Nanobody substitutions against an artiodactyl C2 domain-containing protein

Target, a C2 domain-containing protein from Artiodactyla: MELERKRRGEKFADKKPKVQLAISYKDAKLTILVKHMKNIHLPDGSAPSAHVEFYLLPYPSEARRRKTKSVPKCTDPTYNEIVVYDEVTELQGHVLMLIVKSKTTFVGAINIQLCSVTLNEEKWYPLGNSII

Starting nanobody, numbered sequentially along the chain: QVQLVETGGGLVQAGGSLRLSCAASGNISSFNILGWYRQAPGKQRELVAAIIGRRIKVYADSVQGRFTISRDNAKNAVYLQMNSLTPEDTAVYFCNAQRFFGGGDFYEPAYWGQGTQVTVSS

In silico complex, binder last:
């Protein structure tokens, strides 16, 4: 009988915050499908009202920021939203910066090197406590 | 290799202000992300503030409205203005920097300073 192993191991190992994306690139258009997040918490441990902000490095600007909707009070939100960057003439040298926030509160982030991404694949990315 | 050196820490009474400076040995205009982190004894290092690009600023909730990050490319420096300090702000403060080069496999690890102590007494 191995019934209790699942609960204990799964509970601790699966608490890492993460975001599920699918990234595609064609005709200088970079498209990000933002699907789900899991285990997202405010610093006090409560459920955030989270949205995702994107910047495209090395040339970030307010005009090129993209944002999802906010999902209120949810640790495992679903977005199913597409954000688009036009005029991305190459992926090499570009980093997609993803920042999760609840209103103004930082929740988590990841930097994704676009030349290393398997395009057109849904993938879970870990969220860290650092912007870099 | 780039070196970062923090200055401006010290002892201050609650309600006071400090301004931290981070001097870089290399040209900071090439860095895409500049930031300040802090670590109190027995705690994990945490984000305090960051600048993405030239003007996009991100703050930890605990310092929002009290702290201001800025960069001065001409002076090759990053600053953290800390107002309305409380004893909970007591920590070693580290500046950091990261840049992303165009092309290939070129990744630099983030650069970190050695830290400056800030102590806020009640």
């Amino acid at each position: 009988m191995e019934l209790e192993r699942k609960r204990r191991g799964e509970k601790f190992a699966d608490k890492k915050p993460k975001v599920q994306l699918a990234i595609s690139y064609k005709d200088a258009k970079l498209t990000i499908l933002v699907k789900h997040m899991k285990n997202i918490h405010l610093p006090d441990g409560s459920a955030p009202s989270a949205h995702v902000e994107f910047y495209l490095l090395p040339y970030p600007s307010e005009a090129r920021r993209r944002k999802t909707k906010s999902v209120p009070k949810c640790t495992d939100p679903t977005y199913n939203e597409i954000v688009v960057y036009d005029e991305v003439t190459e992926l090499q040298g570009h980093v997609l910066m993803l920042i999760v926030k609840s209103k103004t509160t930082f929740v988590g982030a990841i930097n994704i090197q676009l030349c290393s991404v398997t395009l057109n694949e849904e993938k879970w990315y870990p969220l860290g406590n650092s912007i870099i | 290799q780039v070196q970062l050196v923090e200055t401006g820490g010290g002892l201050v009474q609650a309600g006071g202000s400090l301004r931290l400076s981070c001097a870089a040995s290399g040209n900071i205009s090439s860095f895409n992300i500049l930031g300040w982190y802090r670590q109190a004894p027995g705690k994990q290092r945490e984000l305090v503030a960051a600048i993405i690009g030239r003007r996009i600023k991100v703050y930890a909730d605990s310092v929002q409205g009290r702290f201001t990050i800025s960069r001065d490319n001409a002076k090759n420096a990053v600053y953290l203005q800390m107002n309305s300090l409380t004893p909970e702000d007591t920590a070693v403060y580290f500046c950091n920097a990261q840049r992303f080069f165009g092309g290939g496999d070129f990744y630099e690890p983030a650069y970190w300073g050695q830290g400056t102590q800030v102590t806020v007494s009640s």

All structures and binding effects described here were computed, and none was measured experimentally.

Variant 1. I56L+F100L+Y107W was predicted to bind far worse than its parent, the starting nanobody. In the parent, I56 in CDR2 lay against target Y55, P60, S61 and E62. In CDR3, F100 covered the hydrophobic target residues L57 and V95, while Y107 only grazed target Q113. The variant had no reliable placement on the target, so the loss could not be traced to any one substitution.

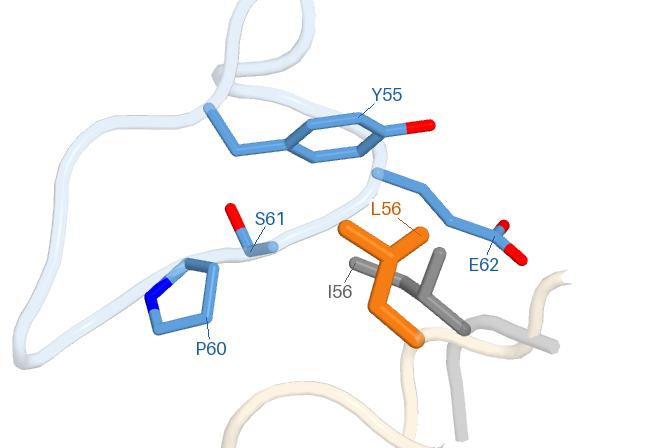
I56L beside target Y55, P60, S61 and E62, with the old side chain gray, the new one orange and the target's residues blue. These views use one predicted model apiece and draw its polar contacts as dashes; the text counts only contacts that most of the models share.

Variant 2. N32S+G53R+I56M also ranked far lower. The parent's N32, in CDR1, rested on target P58 and hydrogen-bonded to its backbone, and G53, in CDR2, brushed target P60. Serine has less reach than asparagine, arginine adds bulk where there was no side chain, and methionine is more flexible than isoleucine. Any of these might have disturbed the fit, but no dependable binding geometry emerged to show which.

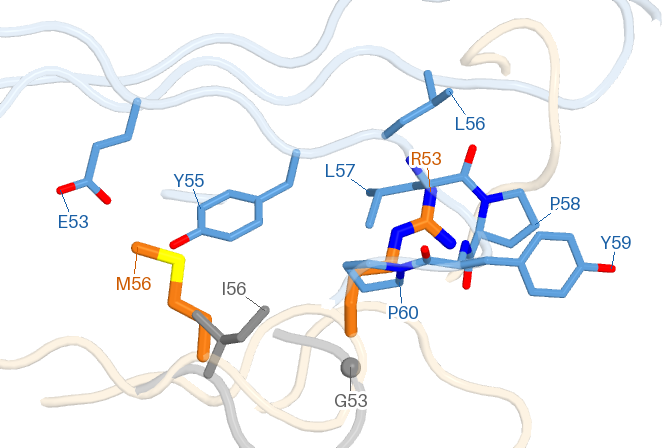
I56M and G53R, with the variant overlaid on the parent's pose, near target Y55, L57, P58 and P60.

Variant 3. N32H+I56L was expected to reduce affinity sharply, and its position on the target was again uncertain. Both substitutions affected residues that met the target's P58–E62 stretch. Leucine has the same mass as isoleucine but branches one carbon farther from the backbone, so it need not fit the same surface.

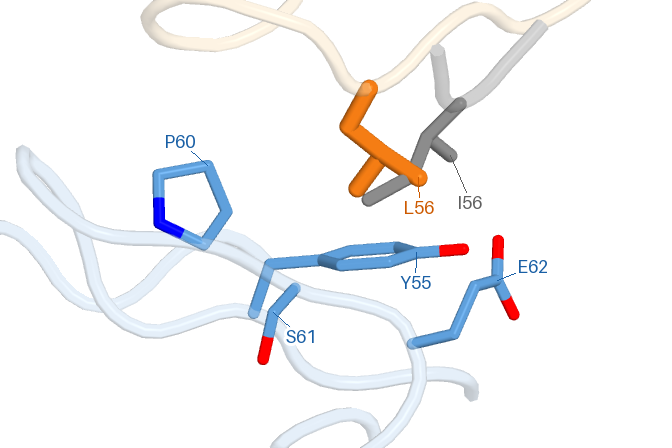
I56L next to target Y55, P60, S61 and E62.

Variant 4. With N32H+R54E, the nanobody was predicted to bind far worse. No trustworthy complex was obtained, even though I56 was intact. Histidine replaced the asparagine at target P58, and glutamate reversed the charge of a CDR2 residue that had no consistent contact with the target. The parent's contacts did not explain so large a loss.

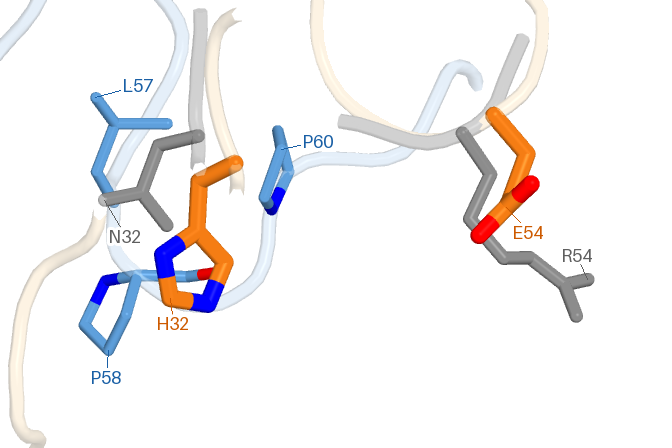
N32H and R54E, shown with target L57, P58 and P60.

Variant 5. N32H+Y107W ranked lower than the parent. H32 still leaned on target P58 but lacked the hydrogen bond to its backbone, and W107 lay against target V95, whereas the tyrosine had skimmed Q113. The lost bond may have cost more than the new hydrophobic contact returned, although the two effects were not separated.

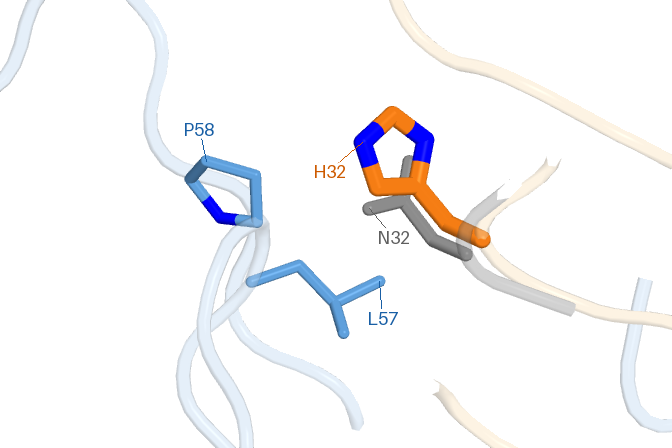
N32H beside target L57 and P58.

Variant 6. Y59F+F101I+Y107N was expected to leave affinity about unchanged. F59, in CDR2, grazed target T104 and F106 just as the tyrosine had. In CDR3, I101 gave up a faint contact with target G93, and N107 remained at the fringe of target Q113. These aromatic residues had contributed little contact, which probably explained the tolerance. The starting nanobody remained the parent.

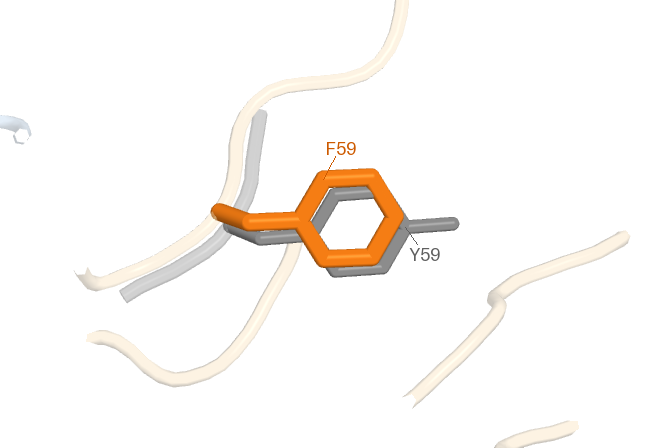
Y59F, with no target residue near enough to be drawn.

Variant 7. K57T+Y107I was predicted to bind better. I107 settled against target Q113, which tyrosine had only skimmed, suggesting that a compact branched side chain fitted there more closely. T57, in CDR2, lightly touched target K101, and removing the nanobody's lysine may have eased repulsion between like charges. Either substitution could have supplied the gain, and both were carried into the new parent.

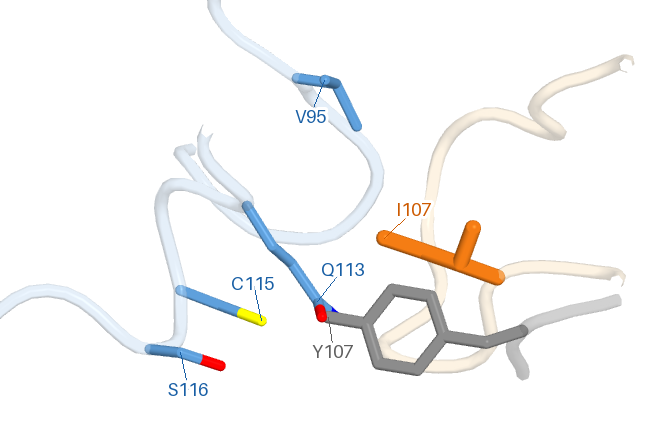
Y107I among target V95, Q113, C115 and S116.

Variant 8. N32H+I56L, now made on this parent, ranked far lower. H32 kept the hydrogen bond and packing at target P58 and also reached target P60. L56 retained target Y55 and E62 but lost S61, while nanobody I52 came away from target Y55 and framework D61 picked up target P43. With the P58 contacts preserved, poorer CDR2 packing around leucine seemed the likelier cause.

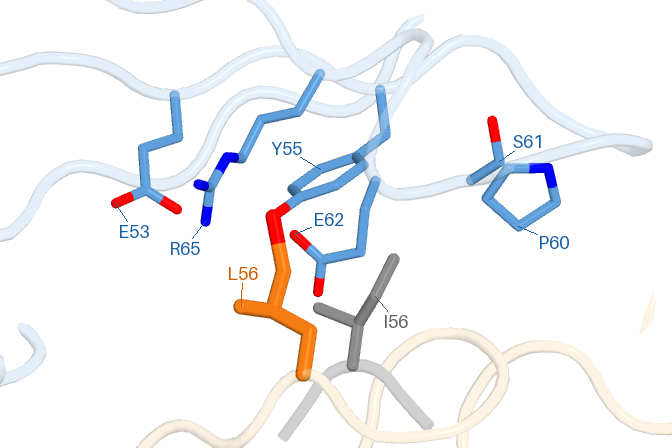
I56L with target Y55, P60, S61, E62 and R65.

Variant 9. A large reduction in affinity was expected for I56L+I107W. It replaced both the isoleucine lying on target Y55, S61 and E62 and the one lying on target Q113. The variant could not be docked convincingly, so the new side chains' contacts were unknown. Position 32 was untouched, showing that such a loss did not require H32.

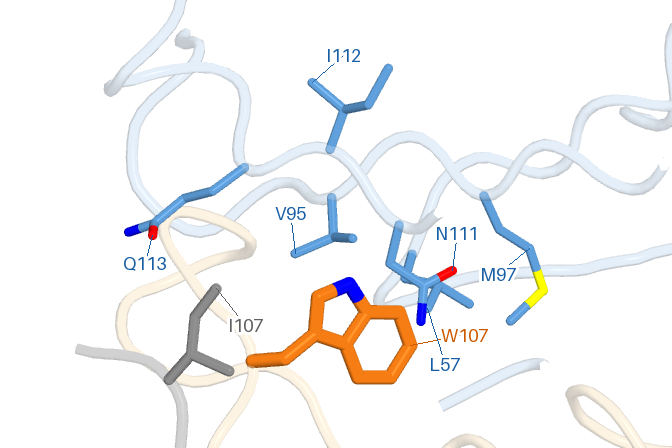
I107W, with the variant superimposed on the parent's pose, near target L57, V95, M97, N111 and Q113.

Variant 10. N32H+I107W was predicted to bind worse. W107 stayed against target Q113, and framework L47 gained contact with target I131, but H32 lacked the hydrogen bond to the backbone of target P58, as in variant 5. Both times that bond was missing when histidine was paired with tryptophan, hinting that bulk in CDR3 might affect how CDR1 sat.

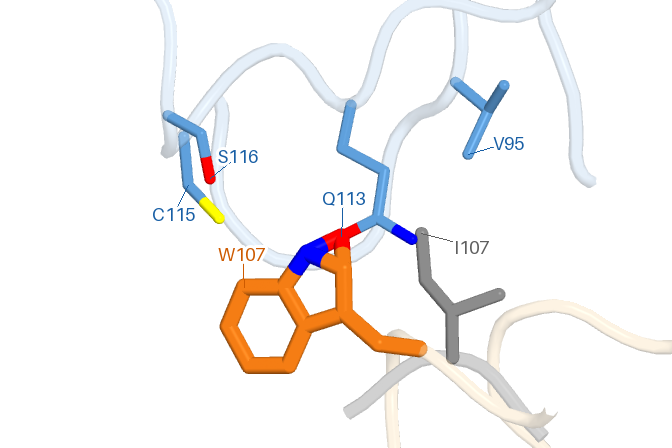
I107W alongside target V95, Q113, C115 and S116.

Variant 11. F100L+I107W ranked below the parent. The smaller L100 kept target V95 but lost L57. W107 left target Q113 for L57, V95 and N111, moving onto the surface that phenylalanine had covered, and nanobody N32 no longer packed against target P58. The extra tryptophan contacts apparently did not compensate for the disturbed arrangement.

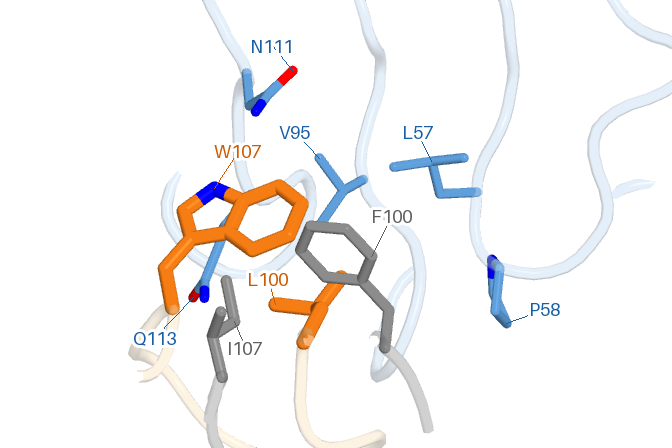
F100L and I107W near target L57, P58, V95, N111 and Q113.

Variant 12. Y59H+G103S was expected to enhance affinity. H59 brushed target T104 and F106 as tyrosine had. In CDR3, G103 had formed a backbone-to-backbone hydrogen bond with target Q92, whereas S103 only lightly touched Q92 and G93. These contacts did not account for the improvement, though serine might have helped by restricting a flexible, glycine-rich loop. This variant became the parent.

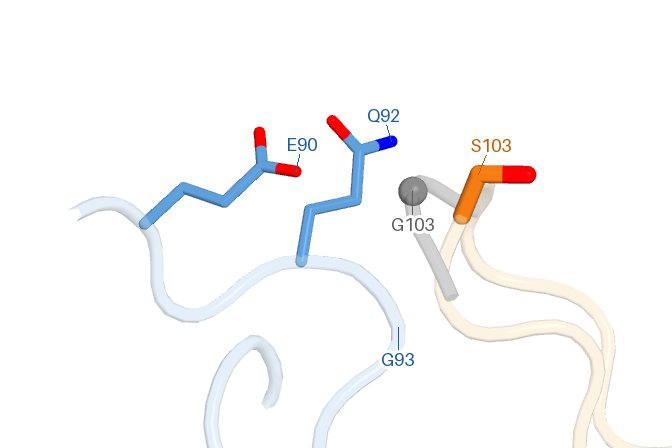
G103S beside target E90, Q92 and G93.

Variant 13. N32H+R54E+H59Y ranked higher and became the next parent. H32 preserved both the packing and the backbone hydrogen bond at target P58. E54, like the arginine before it, had no lasting target contact, and the restored Y59 still grazed target T104 and F106. Nothing in these contacts explained the gain. The sequence differed from variant 4 only by K57T+G103S+Y107I, so the predicted effect of N32H+R54E appeared to depend on the surrounding residues.

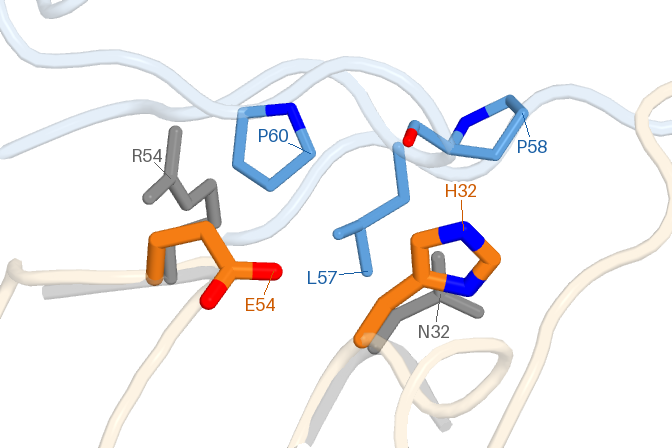
N32H and R54E with target L57, P58 and P60.

Variant 14. I56L+F100L+I107W was predicted to bind far worse, and the nanobody adopted a different pose. L56 left target Y55, S61 and E62 for V95, N111 and Q113. L100 moved from target L57, P58 and V95 to I131. W107 left target Q113 for Y55, L57, P60 and M97, with a backbone hydrogen bond to target E62. CDR2 and CDR3 had roughly traded places, so the tryptophan's broad contact came with the loss of the parent's arrangement.

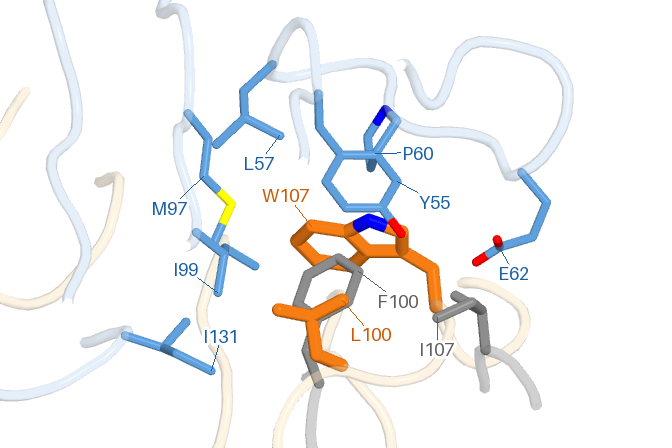
I107W and F100L, with the parent overlaid on the variant's pose, near target Y55, L57, P60, E62, M97 and I131.

Variant 15. I56L+I107W again ranked far lower and yielded no credible binding geometry. Keeping F100 therefore did not rescue the pair, and neither did the substitutions gained since variant 9. The result was consistent with a need for isoleucine's shape against target Y55, S61 and E62, although tryptophan may have shared the blame.

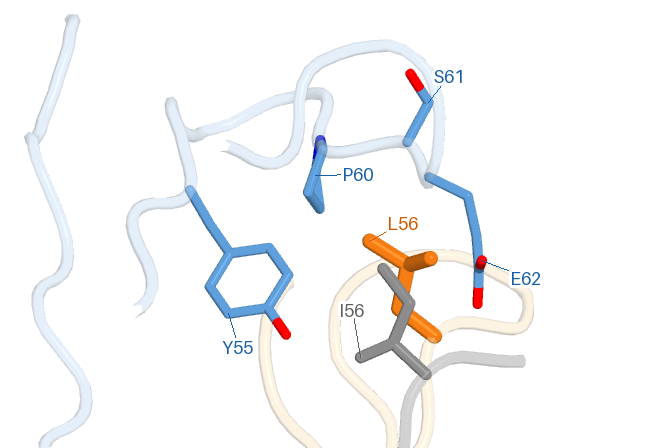
I56L beside target Y55, P60, S61 and E62.

The best design was variant 13, which carried N32H+R54E+K57T+G103S+Y107I relative to the start. It was predicted to bind far better than the starting nanobody, and its interface was modelled with confidence.

Final sequence: QVQLVETGGGLVQAGGSLRLSCAASGNISSFHILGWYRQAPGKQRELVAAIIGERITVYADSVQGRFTISRDNAKNAVYLQMNSLTPEDTAVYFCNAQRFFGSGDFIEPAYWGQGTQVTVSS

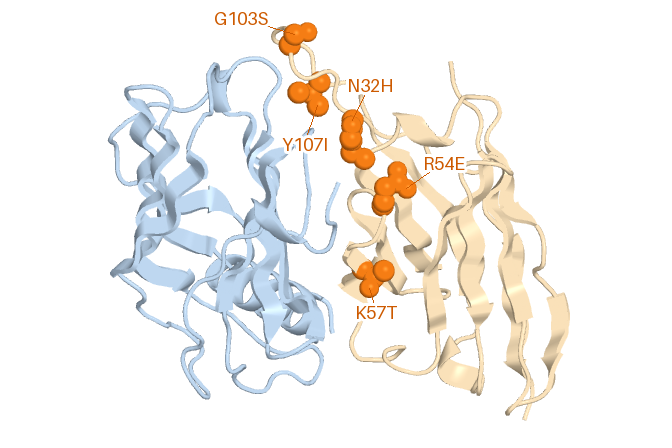
The whole final complex, with the target pale blue, the nanobody pale orange and side chains that differ from the start as orange spheres.

The predictions favored a largely hydrophobic interface edged with hydrogen bonds. Nanobody I33, A50, I52, N96, Q98, A110 and W112 together enclosed target M97, I131 and I132, while L47 and V58 covered target F106. Nanobody Y37 hydrogen-bonded to target S130 and the I131 backbone, and D61 to target T105. In CDR3, G102 and G104 paired with the backbone of target G93, and D105 formed hydrogen bonds with target Q92 and Q113. None of these nanobody positions was varied, so their importance was inferred from contacts alone.

Among the varied positions, the predictions favored β-branched isoleucine at 56 against target Y55, S61 and E62, aromatic phenylalanine at 100 over target L57, P58 and V95, and compact isoleucine at 107 against target Q113. Position 32 appeared to need a hydrogen-bond donor reaching the target P58 backbone, a role asparagine filled and histidine filled only in some sequences. T57, S103 and E54 accompanied gains without clear individual roles, and position 59 tolerated tyrosine, phenylalanine or histidine. The predictions argued against leucine or methionine at 56, leucine at 100 and tryptophan at 107. None was tested alone, but every variant containing one ranked lower, and every variant that replaced I56 ranked far lower.